The target was a eukaryotic nucleoside diphosphate kinase: MNSCSRKMASNTERTFIAIKPDGVQRGLIGEIIKRFEQKGFFLVAMKFLNASEELLKQHYIDLKDRPFYPGLVKYMNSGPVVAMVWEGLNVVKTGRVMLGETNPADSKPGTIRGDFCIQVGRNIIHGSDSVESAQKEINLWFKPEELVNFKSCARDWIYE

The starting design was a 63-residue minibinder: ETIRELKRLLRLAMAEYARVRAAGDSSAETEQYKEPIQSAMIWYIREIARRRRNGESDDDDDQ

Co-folded model of the target and the binder:
Amino acid sequence: MNSCSRKMASNTERTFIAIKPDGVQRGLIGEIIKRFEQKGFFLVAMKFLNASEELLKQHYIDLKDRPFYPGLVKYMNSGPVVAMVWEGLNVVKTGRVMLGETNPADSKPGTIRGDFCIQVGRNIIHGSDSVESAQKEINLWFKPEELVNFKSCARDWIYE
Amino acid sequence: ETIRELKRLLRLAMAEYARVRAAGDSSAETEQYKEPIQSAMIWYIREIARRRRNGESDDDDDQ
């Protein structure tokens, strides 16, 4: 079937976005969600959770042999996070632009980190760096039944 | 973890951070790699301080 949803393979691109414990503690959940919705992206999944150490060890598995790895896992385990999946055209790349630079000092005003962050170790949010890593992260953090595949009427007003 | 182990892990994270800085590369990939190192260092520093406030000994003189 060649539906609008299926034809939008690029329009159905997904990214994983996680609000880190510092972003949650600073009360930035609503603002971050608002920015993604106002851009025209669609929320596919969201959960508020205390991420287990096992989950976090898999999320950061490429860093497992680095000396900082235990502290990284402990930091992300130190408080609740919001895990999210967003959908839309170029959402991986655009999401990274919206987040700003990893170092907030390099982030432009108008980006999430440029507006809300000062130090790189407190950059409040994670976003996937590629479509491939996005799929891995989505599969790790969400079961397939937790992803919501609704057809929004707004799509025709966002995409040609 | 004891404070002694946290200090060991902090020193290792600091060494890795220094190594990355000494390479002098300011690319986006290098900045992305620095971020988790700094997050870990901050957690170790704060956790050591929290445990000292709660009366736990450093174990630095422990052999």

The binder's second helix lay across a largely nonpolar patch formed by the target's Leu63, Phe68, Gly71, Leu72 and Tyr75. It also reached a more polar region around the target's Lys20, Thr102 and Asn123, while the first helix met the loop carrying Arg66 and Pro67. All structures and outcomes here were computed, and none came from an assay. Each design was made from, and compared with, the best one so far, called the template.

## Design 1: Y44H/R46Y

The binder's Tyr44 packed against the target's Gly71 and hydrogen-bonded to its backbone, while Arg46 sat near the like-charged target Arg122. Of the two, the template and the Y44H/R46Y variant, the template was the better predicted binder. No reliable pose emerged. The shorter histidine may have fallen short of Gly71, but neither mutation was tested alone.

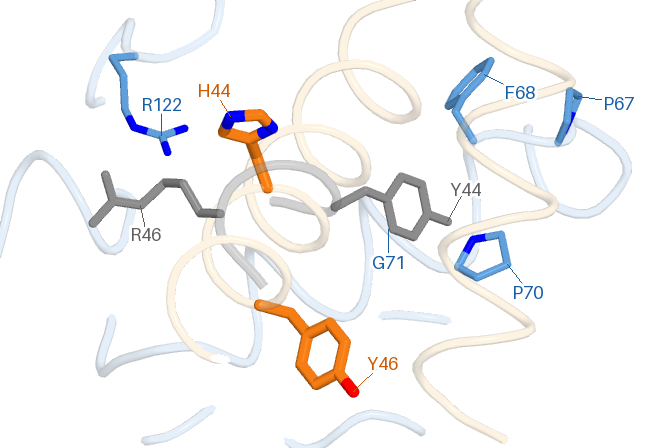
Y44H/R46Y overlaid on the template's pose near target Gly71 and Arg122, with old side chains gray, new ones orange and target residues blue. In every panel, a dashed line is a polar contact in that particular model; the description keeps to bonds found in a majority of the models.

## Design 2: P36N

The binder's Pro36 rested against the target's Leu63, Phe68 and Leu72. The P36N variant was predicted to be a far stronger binder and became the template. Asn36 kept both leucines and exchanged Phe68 for Tyr60. Nearby, the binder's Glu31 gained a hydrogen bond to target Thr102, and Glu35 gave up its salt bridge to target Lys20. Proline cannot donate a backbone hydrogen bond, so replacing it probably let the helix settle differently into the site.

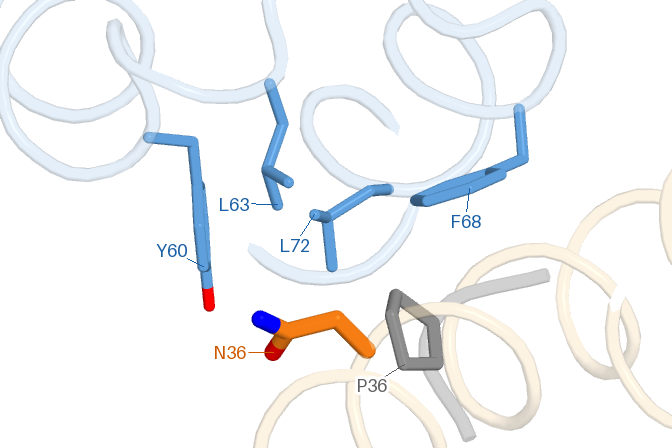
P36N beside target Tyr60, Leu63, Phe68 and Leu72.

## Design 3: E16W/I37M

The binder's Glu16 now only grazed the target's Arg66 and Phe68, while Ile37 packed on Phe68. In the prediction, E16W/I37M strongly disfavored binding. The variant could not be placed with confidence. A bulky tryptophan or a longer, flexible methionine may have disturbed the fit around Phe68.

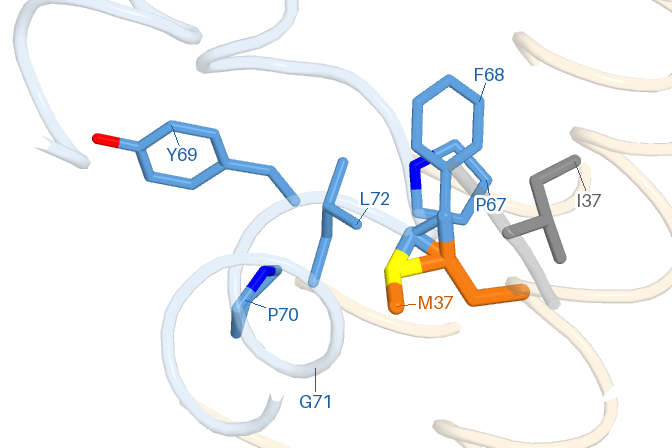
I37M beside the target stretch from Pro67 to Leu72.

## Design 4: E16D/Y33T

Along with Glu16, this design changed the binder's Tyr33, which lay against target Leu63 and Phe68 and hydrogen-bonded to Arg66. The E16D/Y33T variant was one to drop, with far worse predicted binding. Asp16 formed a salt bridge with Arg66, but Thr33 only brushed that residue and lost both nonpolar partners. The new charge pair apparently could not make up for the missing ring.

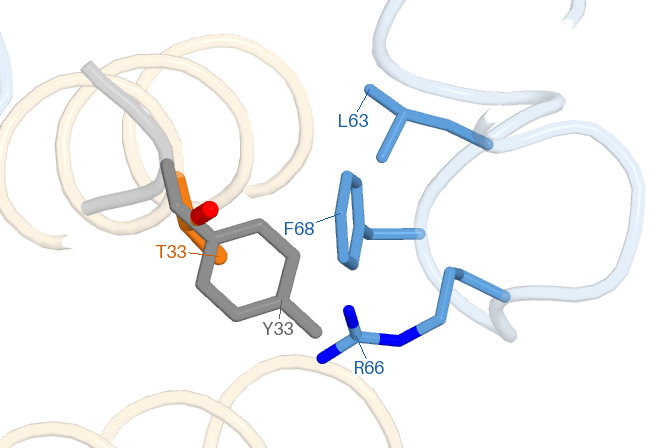
Y33T near target Leu63, Arg66 and Phe68.

## Design 5: Y33W/I37Y

The binder's Tyr33 and Ile37, a helical turn apart, both packed on the target's Phe68. The takeaway for Y33W/I37Y was that predicted binding deteriorated sharply. No dependable pose was found. Enlarging both neighbors may have overcrowded the patch, although either mutation could have been responsible.

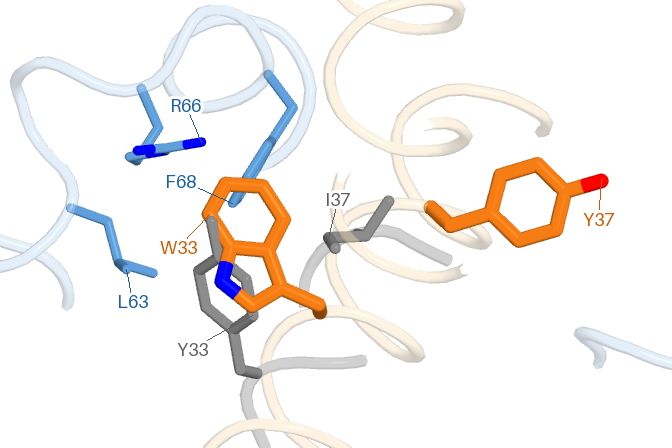
Y33W/I37Y overlaid on the template's pose near target Leu63, Arg66 and Phe68.

## Design 6: E35S

In the template, the binder's Glu35 formed salt bridges with the target's Arg96 and Arg113, packed on Thr102, and hydrogen-bonded through its backbone to Asn123. For E35S against the template, a large predicted advantage went to the template. Ser35 made a hydrogen bond to Asn123 but lost both salt bridges, and the binder's contacts with target Gly127 and Asp129 also disappeared. A long, acidic side chain evidently suited this basic pocket much better than a short, neutral one.

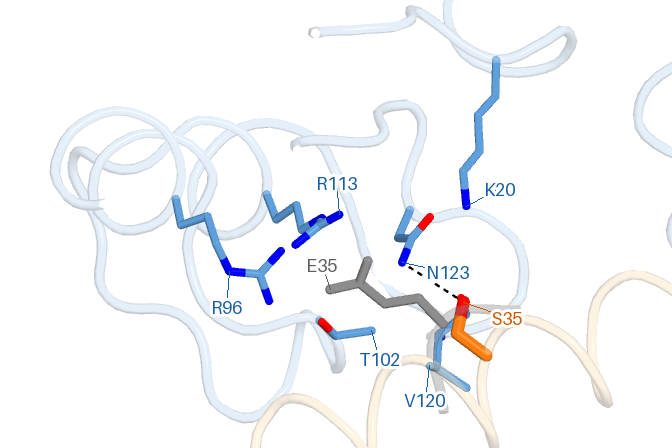
E35S among target Lys20, Arg96, Thr102, Arg113 and Asn123.

## Design 7: R21H/Y33R

The binder's Arg21 made only glancing contact with target Asn103, whereas Tyr33 engaged Leu63, Arg66 and Phe68. Between the template and R21H/Y33R, the template was by far the better predicted binder. Neither new residue held a steady contact. Arg33 was the likelier cause, since it removed the ring and brought positive charge toward the target's Arg66.

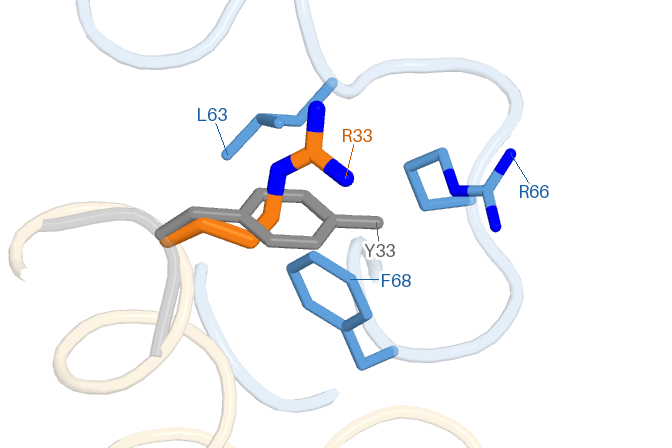
Y33R near target Leu63, Arg66 and Phe68.

## Design 8: E29D/E35K

The binder's Glu29 lay at the fringe of target Asp129, and Glu35 paired with Arg96 and Arg113. The E29D/E35K variant was modelled as a much weaker binder. Its position on the target was uncertain. Lysine would probably be repelled by the two arginines, consistent with E35S, though a contribution from E29D could not be excluded.

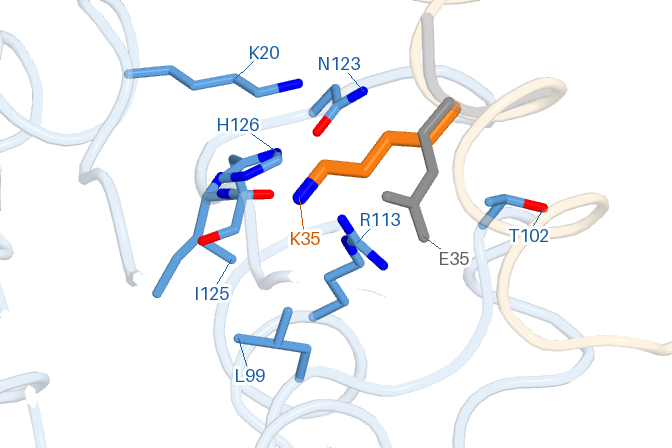
E35K overlaid on the template's pose near target Lys20, Thr102, Arg113 and Asn123.

## Design 9: Y33H

Here the binder's Tyr33, with its contacts to target Leu63, Arg66 and Phe68, was changed alone. Y33H was predicted to disfavor binding heavily. His33 kept Phe68 but lost Leu63 and the hydrogen bond to Arg66, and the binder's Asn36 slipped off target Tyr60. Together with the threonine, tryptophan and arginine variants, this suggested that tyrosine's particular size and shape mattered more than simply having a ring.

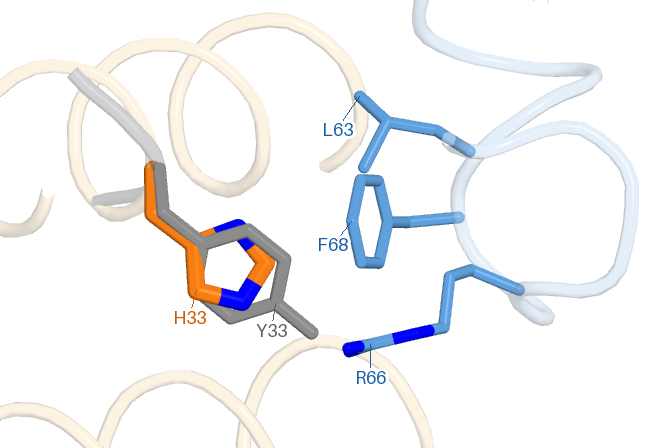
Y33H near target Leu63, Arg66 and Phe68.

## Design 10: R4K/A40G

The binder's Arg4 had no lasting target contact, while Ala40 packed against the target's Phe68, Gly71 and Leu72. The R4K/A40G variant was a keeper, with better predicted binding, and became the template. Lys4 remained off the interface and Gly40 touched its neighbors only lightly, but the binder's Ala13 and Tyr44 gained packing on Phe68. Glycine usually destabilizes a helix, yet losing the methyl group may have let the surfaces draw closer. Neither mutation was isolated.

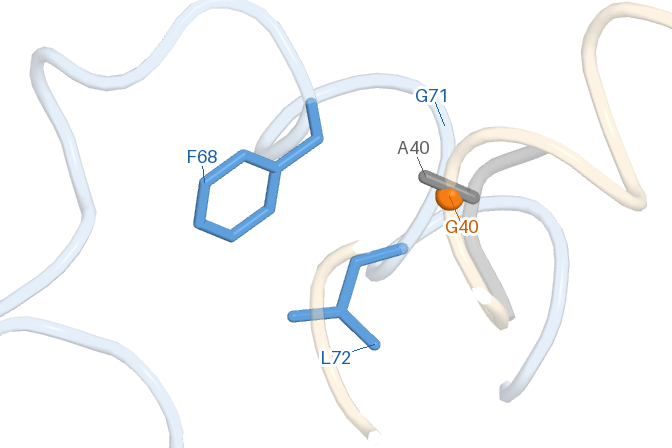
A40G facing target Phe68, Gly71 and Leu72.

## Design 11: E29R/Q32V

The binder's Glu29 skimmed target Asp129, while Gln32 packed on Asp129 and hydrogen-bonded to His126 and the Gly127 backbone. The upshot of E29R/Q32V was that predicted binding improved, making it the template. Val32 kept only the packing, and Arg29 still scarcely reached Asp129. The binder's Gln38, however, gained packing on target Gly121 and a hydrogen bond to Asn123. Relief of repulsion near Asp129 or a small shift of the helix could explain the gain, which belonged to the pair.

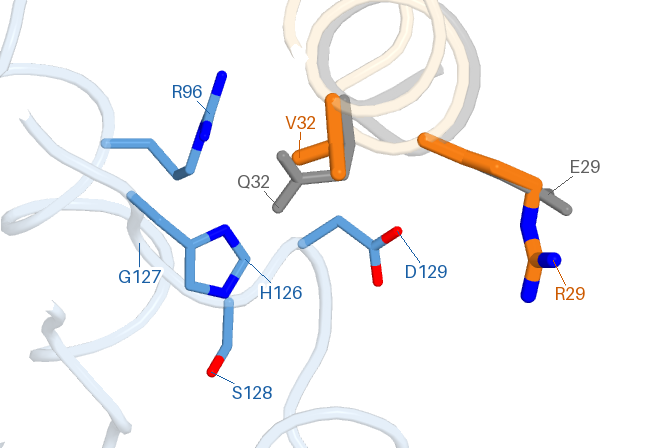
E29R/Q32V near target His126, Gly127 and Asp129.

## Design 12: R46V

The binder's Arg46 formed a salt bridge with target Asp22 but remained close to Arg122. R46V against the template was roughly a tie in predicted binding, so the template stayed. Val46 made only faint contact with Arg122, and the binder's Gln38 lost its recent gains. Removing a repulsion may have offset the lost attractions.

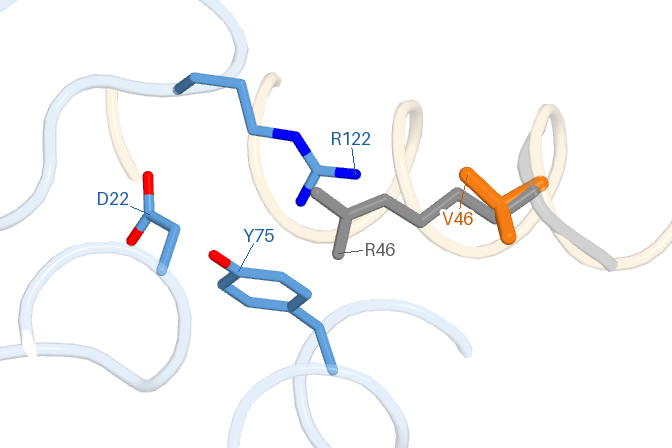
R46V near target Asp22, Tyr75 and Arg122.

## Design 13: Y17F/R21I

The binder's Tyr17 lightly touched target Thr102 and Val120, as Arg21 did Asn103. Neither the template nor Y17F/R21I was clearly the better predicted binder, and the mutations were not kept. Both new residues lacked steady contacts, suggesting that the old ones had contributed little.

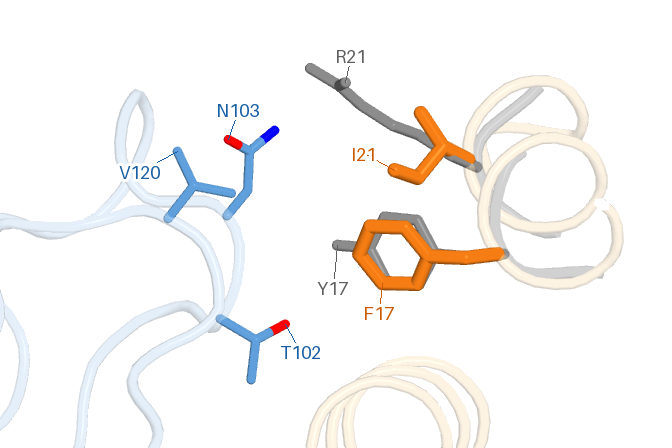
Y17F/R21I near target Thr102, Asn103 and Val120.

## Design 14: L12K

The binder's Leu12 packed on the target's Pro67. The L12K variant was computed to be neither stronger nor weaker and was set aside. Lys12 still packed on Pro67, probably because its hydrocarbon stem could stand in for leucine. The binder's distant Arg46 lost its salt bridge to target Asp22, for no evident reason.

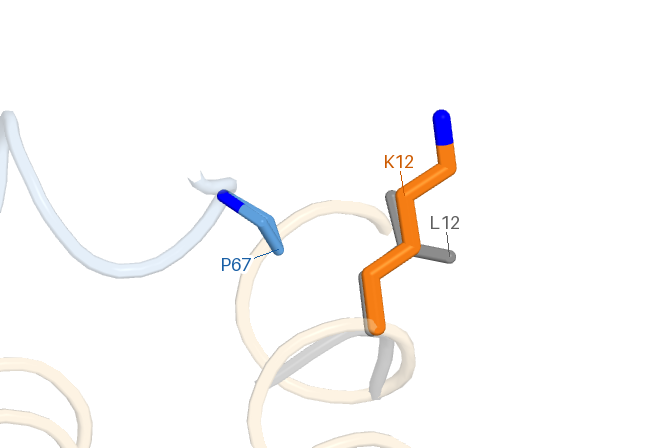
L12K beside target Pro67.

## Design 15: R21E

The binder's Arg21, at the edge of target Asn103, was now changed alone. R21E had an essentially neutral influence on predicted binding and was not carried forward. Glu21 made no persistent contact, and the binder's Arg46 again lost target Asp22. Tolerance of a charge reversal suggested that position 21 was peripheral.

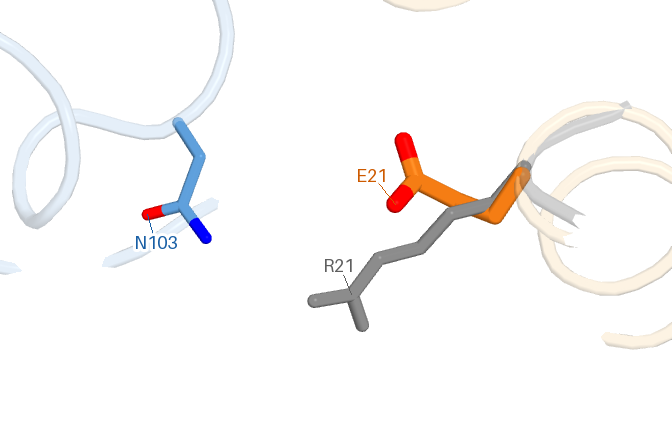
R21E near target Asn103.

## Design 16: A13S

The binder's Ala13 packed on the target's Phe68. The A13S variant brought no clear gain or loss in predicted binding, and the template stood. Ser13 kept the packing and added a hydrogen bond to the Phe68 backbone, which may only have repaid the cost of taking those polar groups out of water.

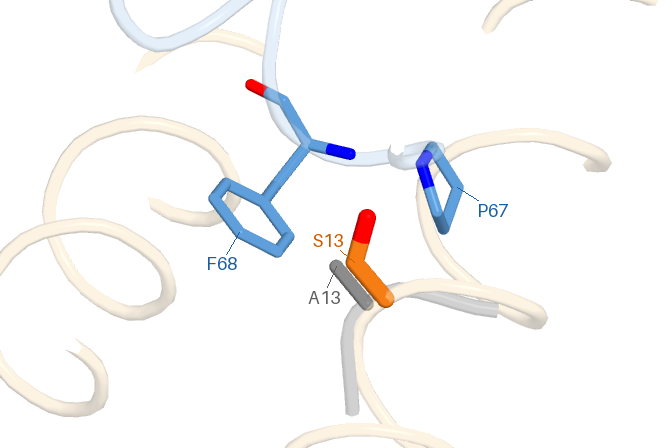
A13S beside target Pro67 and Phe68.

## What the target wanted

The best design carried R4K/E29R/Q32V/P36N/A40G. It had a confidently modelled interface and was predicted to bind far better than the start.

Its sequence was: ETIKELKRLLRLAMAEYARVRAAGDSSARTEVYKENIQSGMIWYIREIARRRRNGESDDDDDQ

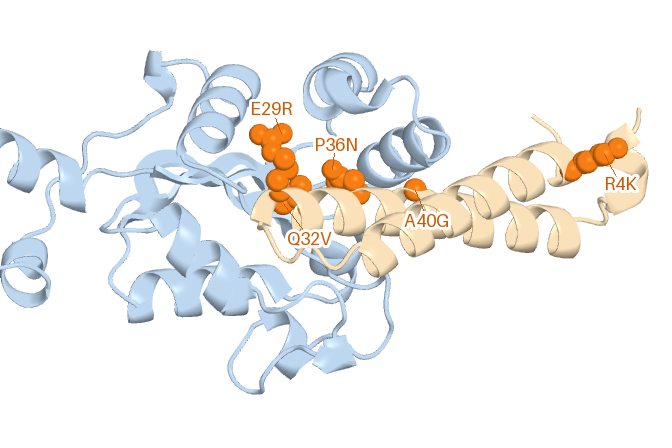
The final complex, with the target pale blue, the binder pale orange and side chains that differ from the start as orange spheres.

The predictions favored a second helix fitted closely to the target's nonpolar patch. That meant tyrosine at binder position 33 against Leu63 and Phe68, asparagine rather than proline at 36, and a long acidic side chain at 35 to meet Arg96 and Arg113. Glycine at 40, arginine at 29 and valine at 32 were also favored, though only as parts of double mutations.

The binder's Ile37 and Tyr44 packed on target Phe68, with Tyr44 also bonding to the target backbone, and both were replaced only in pairs that fared worse. Gln38, Ser39, Ile42 and Trp43 completed the core of the interface but were never varied. Positions 12, 13, 17, 21 and 46 tolerated the mutations tried on the last template, without benefit.

The predictions argued against replacing Tyr33, removing or reversing the charge at 35, and adding bulk around the target's Phe68. An extra salt bridge or hydrogen bond did not by itself ensure better predicted binding.